A binder for this site on a Staphylococcus aureus MarR family regulatory protein faces a mixed chemical problem. Lysines, arginines and acidic residues surround hydrophobic side chains on helices and strands, so an antibody Fv must cover greasy surface while accommodating charges of both signs.

Target: MLSQEFFNSFITIYRPYLKLAEPILEKHNIYYGQWLILRDIAKYQPTTLIEISHRRAIEKPTARKTLKALIENDLITVENSLEDKRQKFLTLTPKGHELYEIVVLMYKSSNKQ

Starting Fv: VH: EVQLVESGGGLVQPGGSLRLSCAASGFNLDYYDMSWVRQAPGKGLEWVATIEDDDSSTYYLDSVKGRFTISRDSSKNTLYLQMNSLRAEDTAVYYCAPLDYFNFAYWGQGTLVTVSS VL: DIQMTQSPSSLSASVGDRVTITCKASQNIYKFLAWYQQKPGKAPKTLIYLASKLETGVPSRFSGSGSGTDFTLTISSLQPEDFATYFCLQLYSYPFTFGQGTKVEIK

The predicted pose of the binder on its target:
């Protein structure tokens, strides 16, 4: 469906959406840019730093710094690949999944108005 | 198969210079932060330098800063450590290793540098 | 700089013993700690990354735990091939720093 992808592309920078999520994100010691990476992982997990960098059009060092912050807060983790022992993937922790669901549900409730 | 082959070690006098090489095969070293780690004979491990995968950021152990330069050549898939003004305390086996998800997953076999009069 | 203090510096144990090695960081490093095994004349080998994640191909008798400043490597039943020196490494901030190592000798 193009409508949700279009919606996400154009509203990600609108200040009202930043203000809506801010209290929950502050409780978990992350800011909006880190939320966008967490959300990307939630949608595409299992995924890699290189894939996130390409999808988000961000530099690898910036992505790596963001992933470090998400790991500090126990929101994502790294798993070994069963298919290729050299490869590792990023997934949400249970805490990360809970945060994702809360924020997504909050946005859905706001949009019904 | 991943391989890392260090070379360029040897005997050198204090104040001399050496350039270490680490040839990578089985992966593209441009996708990883690359590090040098050393081990003096009979001693523990010591991180020396890291070059991050965009070549714009380098980090060094304080005791080597200004004397050592980490770099890479993407066309040769090779990491370098230029070591100048060598001192006796730089004597060690030098390993190269990629940093992957906050871990040194693969290590070369090492190359010995001996700094002695 | 973050100092990593490893204990004990050496130990002797019998095959089948439970072995515990500890590593203490001078400040919070969250989970950014790895454990390495090194046998004489060889490069180090990863056992554990991110404090508790077992690297691919490492036997399940190895486990890691801890976060913050206190970390533990456990070998649940020591085997003859586990004779080695073990190092912890913090990867939270530059300069990355190793513990001084623990030499494990089999009786």
């Amino acid at each position: 469906m193009l409508s949700q992808e279009f919606f996400n592309s154009f509203i990600t920078i609108y200040r009202p959406y930043l203000k809506l999520a801010e209290p929950i994100l502050e409780k978990h010691n992350i800011y909006y840019g880190q939320w966008l990476i967490l959300r990307d992982i939630a949608k595409y997990q299992p995924t890699t730093l290189i894939e996130i960098s390409h999808r988000r059009a961000i530099e690898k060092p910036t992505a790596r710094k963001t992933l470090k912050a998400l790991i500090e807060n126990d929101l994502i983790t790294v798993e070994n690949s069963l298919e290729d022992k050299r490869q590792k993937f990023l997934t949400l922790t249970p805490k990360g999944h809970e945060l994702y669901e809360i924020v997504v549900l909050m946005y859905k409730s706001s949009n019904k108005q | 198969e991943v391989q890392l082959v260090e070379s360029g070690g040897g005997l050198v006098q204090p104040g001399g210079s050496l350039r270490l090489s680490c040839a990578a095969s089985g992966f593209n070293l441009d996708y990883y932060d690359m590090s040098w780690v050393r081990q003096a004979p009979g001693k523990g491990l010591e991180w020396v330098a890291t070059i991050e995968d965009d070549d714009s950021s380098t980090y060094y152990l304080d005791s080597v800063k200004g004397r050592f330069t980490i770099s890479r050549d993407s066309s040769k898939n090779t990491l370098y450590l230029q070591m100048n003004s060598l001192r006796a305390e730089d004597t060690a086996v030098y390993y190269c290793a990629p940093l992957d998800y906050f871990n040194f997953a693969y290590w070369g076999q090492g190359t010995l540098v001996t700094v002695s009069s | 700089d973050i100092q990593m203090t490893q204990s004990p510096s050496s130990l002797s144990a019998s095959v089948g013993d439970r072995v515990t090695i500890t590593c203490k960081a001078s400040q919070n490093i969250y989970k950014f700690l790895a454990w390495y095994q090194q046998k004489p004349g060889k490069a180090p080998k990863t056992l554990i990354y991110l404090a508790s994640k077992l690297e691919t191909g490492v036997p399940s008798r190895f486990s890691g735990s801890g976060s913050g400043t206190d970390f533990t490597l456990t070998i649940s039943s020591l085997q003859p091939e586990d004779f080695a020196t073990y190092f912890c490494l913090q990867l939270y901030s530059y300069p990355f720093t190793f513990g001084q190592g623990t030499k494990v000798e089999i009786k």

All structures and binding effects here are computed, not measured, and may be mistaken. Numbering runs sequentially along each chain. Each variant is built on, and compared with, the baseline, the best design so far.

## Variant 1: light 49 and 50

Light Tyr49 lies against target Val78, Asn80 and Lys88 and hydrogen-bonds to Asn80, while light Leu50 touches Val78. What does light p.Tyr49Phe/p.Leu50Gly do?

Prediction: The variant ranks far worse, with no reliable pose. Losing the hydroxyl, the leucine side chain or both probably weakens the hold on the target's strands.

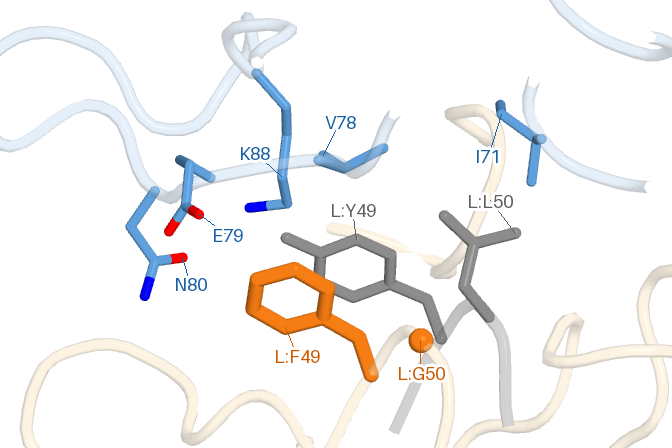
Light p.Tyr49Phe/p.Leu50Gly near target Val78, Asn80 and Lys88, with old side chains gray, new ones orange and target residues blue. Here and below, any dashes link polar atoms that lie close in one sampled model; some don't hold up in repeat predictions, and the text doesn't count them.

## Variant 2: heavy 54, light 30

Heavy Asp54 rests on target Pro61, and light Tyr30 on target Glu72. How does heavy p.Asp54Gly with light p.Tyr30Lys fare?

Prediction: Predicted binding is greatly reduced, and the model cannot place the Fv confidently. Lysine could pair with Glu72, but any benefit may be outweighed by lost packing or a looser CDR-H2.

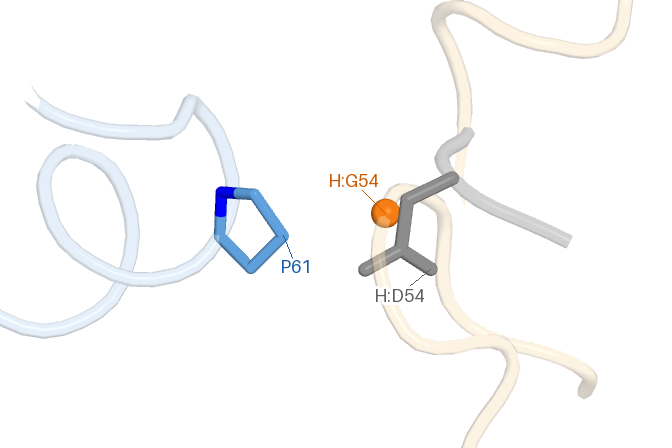
Heavy p.Asp54Gly beside target Pro61.

## Variant 3: heavy 101 and 102, light 30

In CDR-H3, heavy Tyr101 contacts target Leu49, Val78, Lys88 and Leu90 and hydrogen-bonds to Leu49's backbone. Heavy Phe102 meets target Lys68 and Ile71, and light Tyr30 meets Glu72. What follows from heavy p.Tyr101Trp/p.Phe102Tyr with light p.Tyr30Val?

Prediction: Predicted affinity is lower. Trp101 reaches target Leu67 and Ile71 but leaves Leu49, Tyr102 keeps only Lys68, and Val30 still touches Glu72. The missing backbone hydrogen bond is one plausible cost.

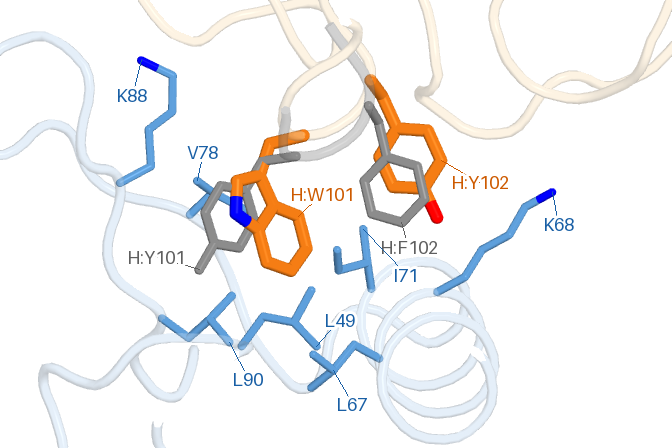
Heavy p.Tyr101Trp/p.Phe102Tyr among target Leu49, Leu67, Lys68, Ile71 and Val78.

## Variant 4: heavy 33, 53 and 101

Heavy Asp33 and Asp53 form salt bridges with target Arg64, and Asp53 also touches Lys60. Heavy Tyr101 bonds to target Leu49's backbone. What about heavy p.Asp33Asn/p.Asp53Ser/p.Tyr101Phe?

Prediction: The changes are predicted to destabilize the complex severely, leaving its geometry uncertain. Both acidic partners of Arg64 vanish along with the tyrosine hydroxyl, so their costs cannot be separated.

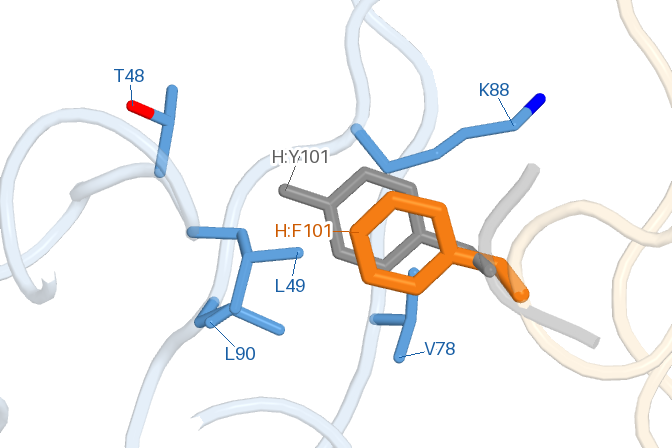
Heavy p.Tyr101Phe near target Leu49, Val78, Lys88 and Leu90.

## Variant 5: light 49 and 56

Light Tyr49 sits against target Val78, Asn80 and Lys88, and light Thr56 against target Lys85. How does light p.Tyr49Arg/p.Thr56Arg compare?

Prediction: It ranks much worse and yields no trustworthy pose. Two new positive charges near target lysines are likely repelled, and an aromatic ring is lost too.

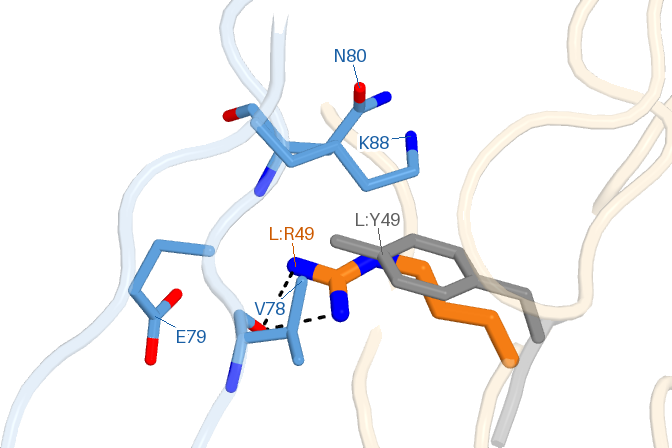
Light p.Tyr49Arg near target Val78, Glu79, Asn80 and Lys88.

## Variant 6: heavy 53 and 102

Heavy Asp53 touches target Lys60 and pairs with Arg64, while heavy Phe102 contacts target Lys68 and Ile71. What does heavy p.Asp53Tyr/p.Phe102Tyr do?

Prediction: Predicted binding is essentially unchanged, and the baseline stays. Tyr53 keeps Lys60 and Tyr102 keeps Ile71. The salt bridge from position 53 appears dispensable, perhaps because heavy Asp33 still serves Arg64.

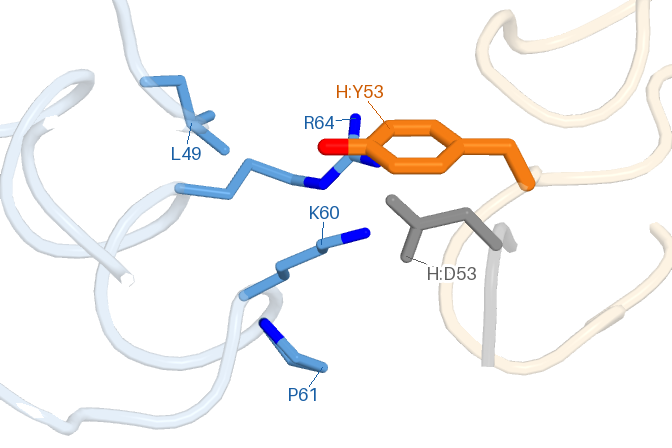
Heavy p.Asp53Tyr near target Lys60, Pro61 and Arg64.

## Variant 7: heavy 30 and 102

Heavy Asp30 only grazes target Lys60, and heavy Phe102 lies on the target helix at Lys68 and Ile71. What comes of heavy p.Asp30Ser/p.Phe102Trp?

Prediction: Predicted binding is improved, making this the baseline. Trp102 adds target Leu67, while Ser30 has no lasting contact and heavy Tyr101 stops packing against Leu49. The larger ring plausibly covers more hydrophobic surface, though neither mutation is tested alone.

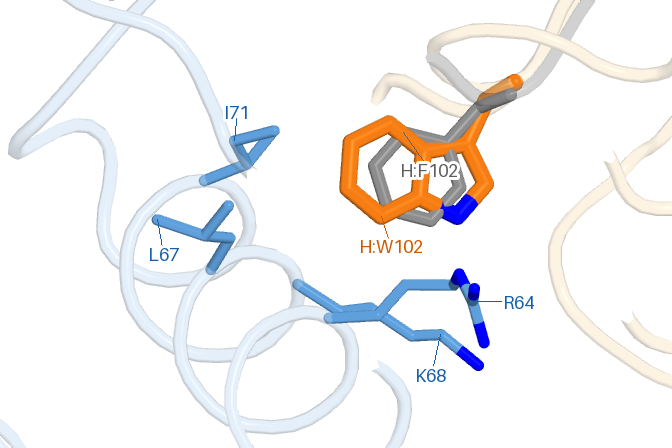
Heavy p.Phe102Trp beside target Arg64, Leu67, Lys68 and Ile71.

## Variant 8: heavy 54 and 102

Heavy Asp54 now just brushes target Pro61, and heavy Trp102 spans target Leu67, Lys68 and Ile71. How does heavy p.Asp54Tyr/p.Trp102Gly fare?

Prediction: Predicted affinity is far lower, and no dependable pose emerges. Glycine strips away the ring covering the helix, a likely cause, although tyrosine may also crowd position 54.

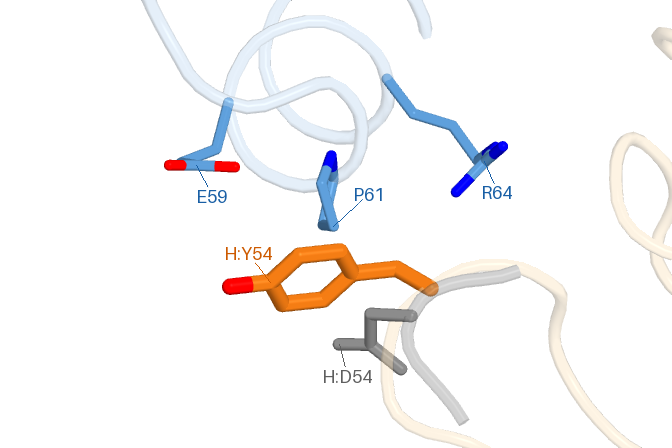
Heavy p.Asp54Tyr near target Glu59, Pro61 and Arg64.

## Variant 9: heavy 31, light 30

Heavy Tyr31 makes only glancing contact with target Lys60, and light Tyr30 leans on target Glu72. What happens with heavy p.Tyr31Asp and light p.Tyr30Asn?

Prediction: The pair is predicted to stabilize the complex and is carried forward. Asp31 touches target Ile50 and takes over a Lys60 salt bridge from heavy Asp53. Asn30 hydrogen-bonds to Glu72's backbone, and heavy Trp102 gains target Arg64. Short polar side chains seem to suit these charged edges.

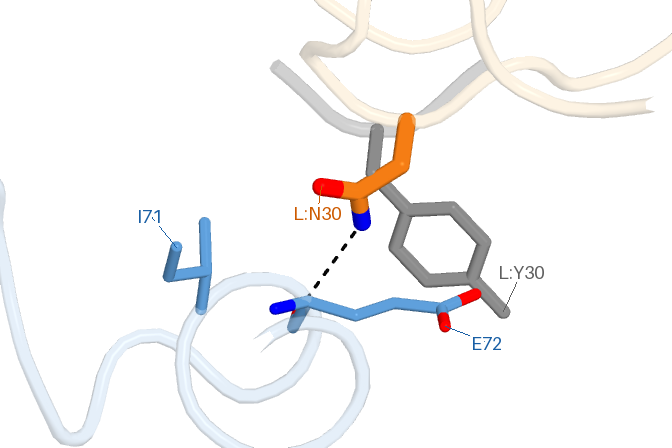
Light p.Tyr30Asn beside target Ile71 and Glu72.

## Variant 10: light 32 and 53

Light Phe32 covers target Lys68, Ile71 and Glu72. Light Lys53 hydrogen-bonds to target Thr77 and Val78's backbone and pairs with Glu79. What does light p.Phe32Gly/p.Lys53Leu do?

Prediction: Predicted binding is sharply reduced, with no convincing placement. Glycine cannot cover the helix and leucine cannot supply those polar bonds, so either could be responsible.

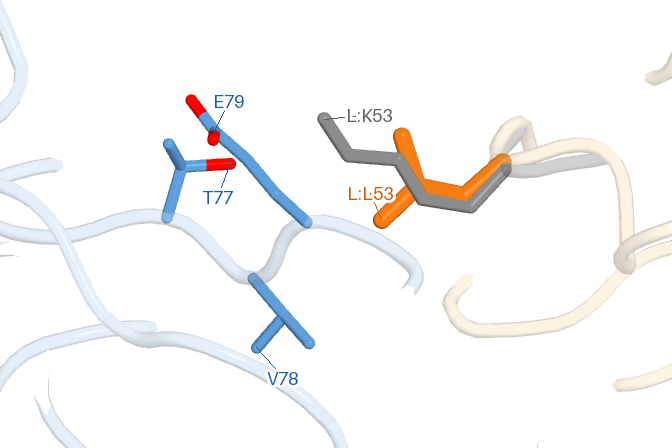
Light p.Lys53Leu near target Thr77, Val78 and Glu79.

## Variant 11: heavy 99, light 92 and 93

Light Tyr92 packs against and hydrogen-bonds to target Lys68 and Glu72, whereas heavy Leu99 and light Ser93 have no regular partners. What about heavy p.Leu99Asp with light p.Tyr92Asp/p.Ser93Glu?

Prediction: The variant ranks far worse, and the pose moves. Asp92 pairs with Lys68, but Asp99 and Glu93 find no partner. Heavy Asp31 and Asp33 lose their salt bridges to target Lys60 and Arg64, suggesting that the added charge disrupts existing pairings.

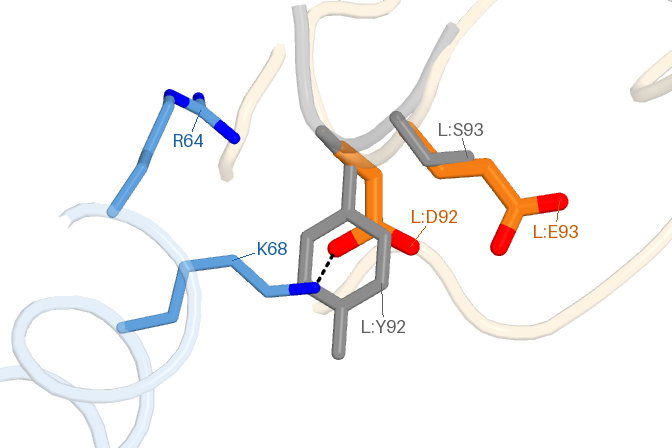
Light p.Tyr92Asp/p.Ser93Glu near target Arg64 and Lys68, with the old binder overlaid on the new pose.

## Variant 12: heavy 53, 57 and 105

Heavy Asp53 touches target Lys60 and pairs with Arg64, while heavy Ser57 and Ala105 make no consistent contact. How does heavy p.Asp53Ser/p.Ser57Ala/p.Ala105Asp compare?

Prediction: Predicted affinity is higher, and this becomes the baseline. Ser53 only skims the target, and Ala57 and Asp105 stay clear. Heavy Asp31 gains packing against target Lys60, and heavy Glu52 against Pro61. The contacts do not clearly explain the gain, though thinning CDR-H2's acidic cluster may help.

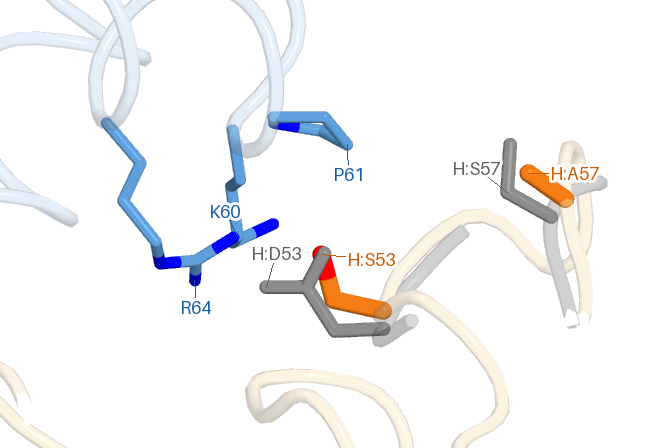
Heavy p.Asp53Ser/p.Ser57Ala near target Lys60, Pro61 and Arg64.

## Variant 13: heavy 101, light 92

Heavy Tyr101 sits among target Leu49, Val78, Lys88 and Leu90, and light Tyr92 hydrogen-bonds to target Lys68 and Glu72. What follows from heavy p.Tyr101Lys with light p.Tyr92Glu?

Prediction: These mutations are predicted to destabilize the complex greatly. Lys101 has no steady partner, and Glu92 keeps the backbone bond to Lys68 but approaches Glu72. An emptied hydrophobic patch and charge repulsion probably both contribute.

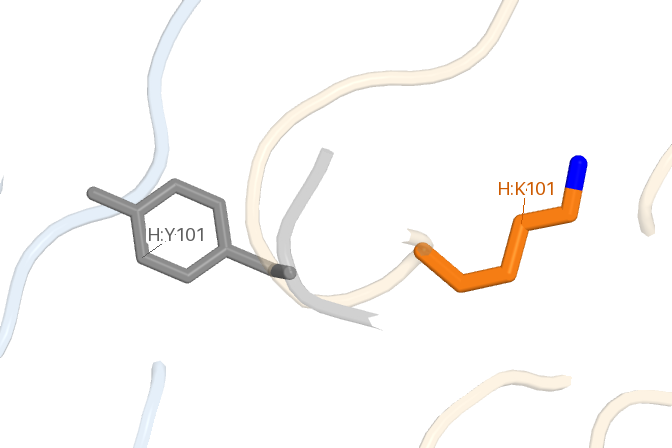
Heavy p.Tyr101Lys, with the old binder overlaid on the new pose.

## Variant 14: heavy 31, light 50

Heavy Asp31 touches target Ile50 and pairs with Lys60, and light Leu50 contacts target Val78. What does heavy p.Asp31Tyr with light p.Leu50Val do?

Prediction: Predicted binding is much reduced. Tyr31 keeps Ile50 without the salt bridge, while the shorter Val50 leaves Val78 and merely grazes target Ile71. Light Lys53 also loses its bond to Val78's backbone, so both regions may be weakened.

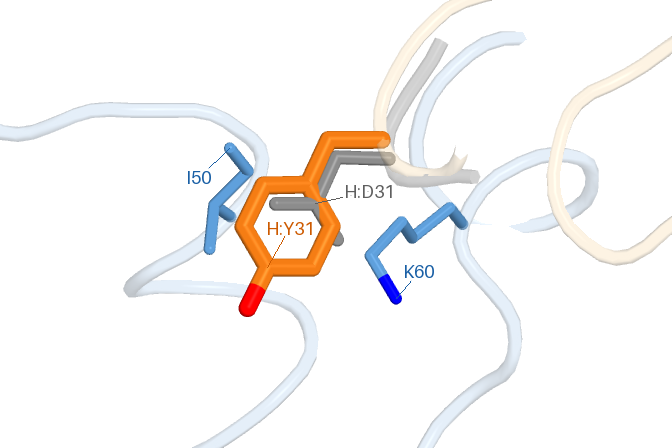
Heavy p.Asp31Tyr beside target Ile50 and Lys60.

## Variant 15: heavy 32, light 53

Heavy Tyr32 brushes target Ile50, and light Lys53 bonds with target Thr77, Val78 and Glu79. How does heavy p.Tyr32Trp with light p.Lys53Glu fare?

Prediction: It ranks worse. Trp32 scarcely reaches target Arg64, and Glu53 only skims Thr77 and Val78. Reversing the charge near Glu79 removes the salt bridge and hydrogen bonds, the likelier cost.

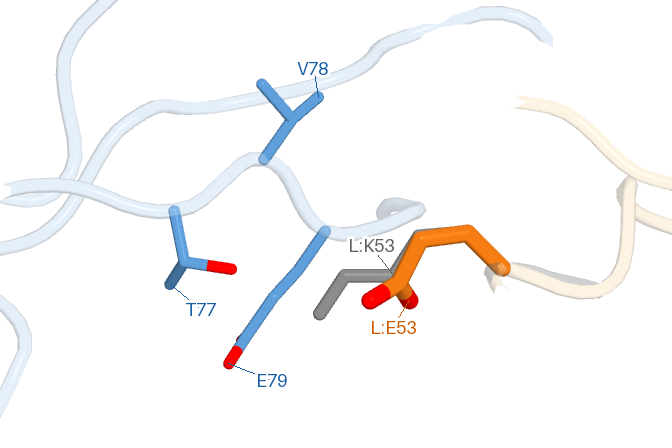
Light p.Lys53Glu near target Thr77, Val78 and Glu79.

## Variant 16: heavy 54, light 30

Heavy Asp54 rests on target Pro61, close to the like charge of Glu59, and light Asn30 touches target Glu72. What comes of heavy p.Asp54Glu with light p.Asn30Leu?

Prediction: Predicted affinity is much lower, and the pose is unresolved. The longer acid might press toward Glu59, while leucine offers Glu72 no polar partner.

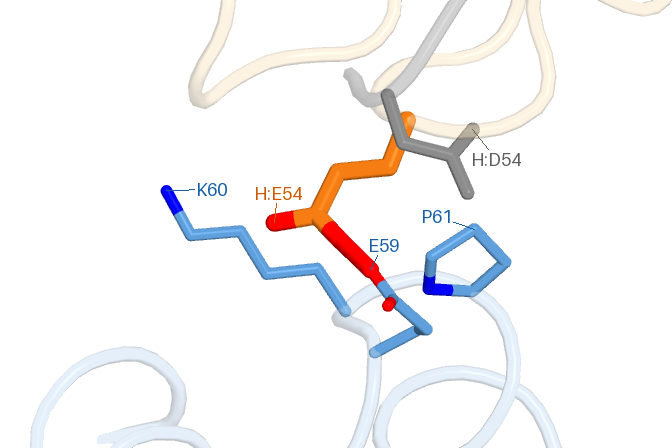
Heavy p.Asp54Glu near target Glu59, Lys60 and Pro61.

## Variant 17: heavy 101, light 30

Heavy Tyr101 bonds to target Leu49's backbone and fills the patch around Val78 and Leu90, while light Asn30 touches target Glu72. What about heavy p.Tyr101Ser with light p.Asn30Lys?

Prediction: The variant ranks far worse. Lys30 forms a salt bridge with Glu72, but Ser101 has no lasting contact, and light Tyr92 loses its own Glu72 bond. New ion pairs apparently cannot make up for the missing ring.

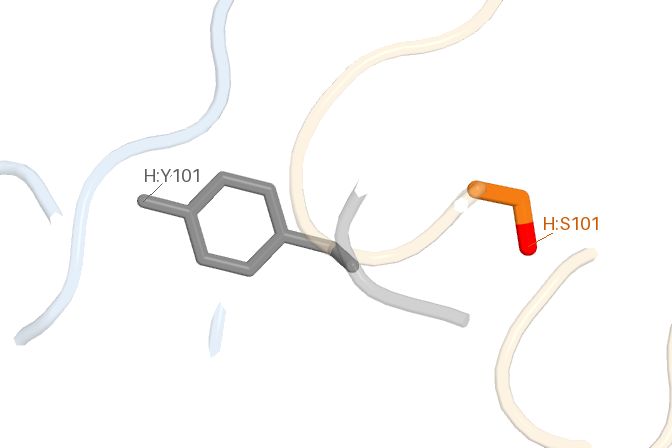
Heavy p.Tyr101Ser, with the old binder overlaid on the new pose.

## What the predictions favor

Variant 12 is the best design overall, ranking far better than the start with a confidently modelled interface. It carries heavy p.Asp30Ser/p.Tyr31Asp/p.Asp53Ser/p.Ser57Ala/p.Phe102Trp/p.Ala105Asp and light p.Tyr30Asn.

Final Fv: VH: EVQLVESGGGLVQPGGSLRLSCAASGFNLSDYDMSWVRQAPGKGLEWVATIESDDSATYYLDSVKGRFTISRDSSKNTLYLQMNSLRAEDTAVYYCAPLDYWNFDYWGQGTLVTVSS VL: DIQMTQSPSSLSASVGDRVTITCKASQNINKFLAWYQQKPGKAPKTLIYLASKLETGVPSRFSGSGSGTDFTLTISSLQPEDFATYFCLQLYSYPFTFGQGTKVEIK

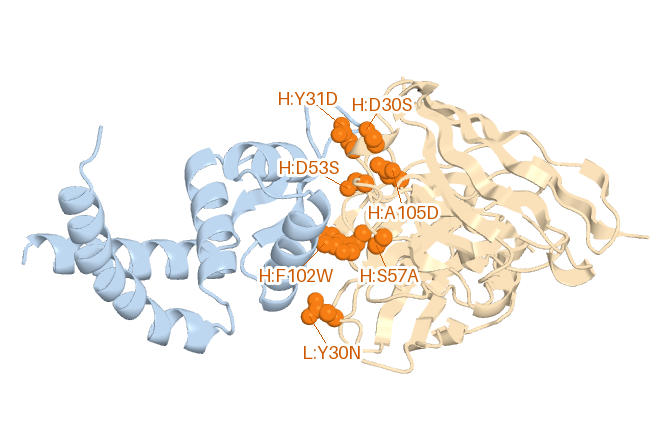
The final complex, with the target pale blue, the binder pale orange and side chains that differ from the start as orange spheres.

Because every variant combines mutations, single-position preferences remain inferences. The predictions favor an aromatic core: heavy Tyr101 reaching target Leu49's backbone, heavy Trp102 and light Phe32 on the helix around target Ile71, and light Tyr49 and Leu50 over target Val78.

Around that core, they favor matched polar partners: heavy Asp31 for target Lys60, heavy Asp33 for Arg64, light Lys53 for Glu79, and light Asn30 and Tyr92 beside Glu72. Heavy 53 needs no acid, while every variant replacing heavy Asp54 ranks far worse. The changes to avoid are shrinking core side chains, replacing their rings with charges, putting arginines near target Lys85 and Lys88, and placing acids beside target Glu72 or Glu79.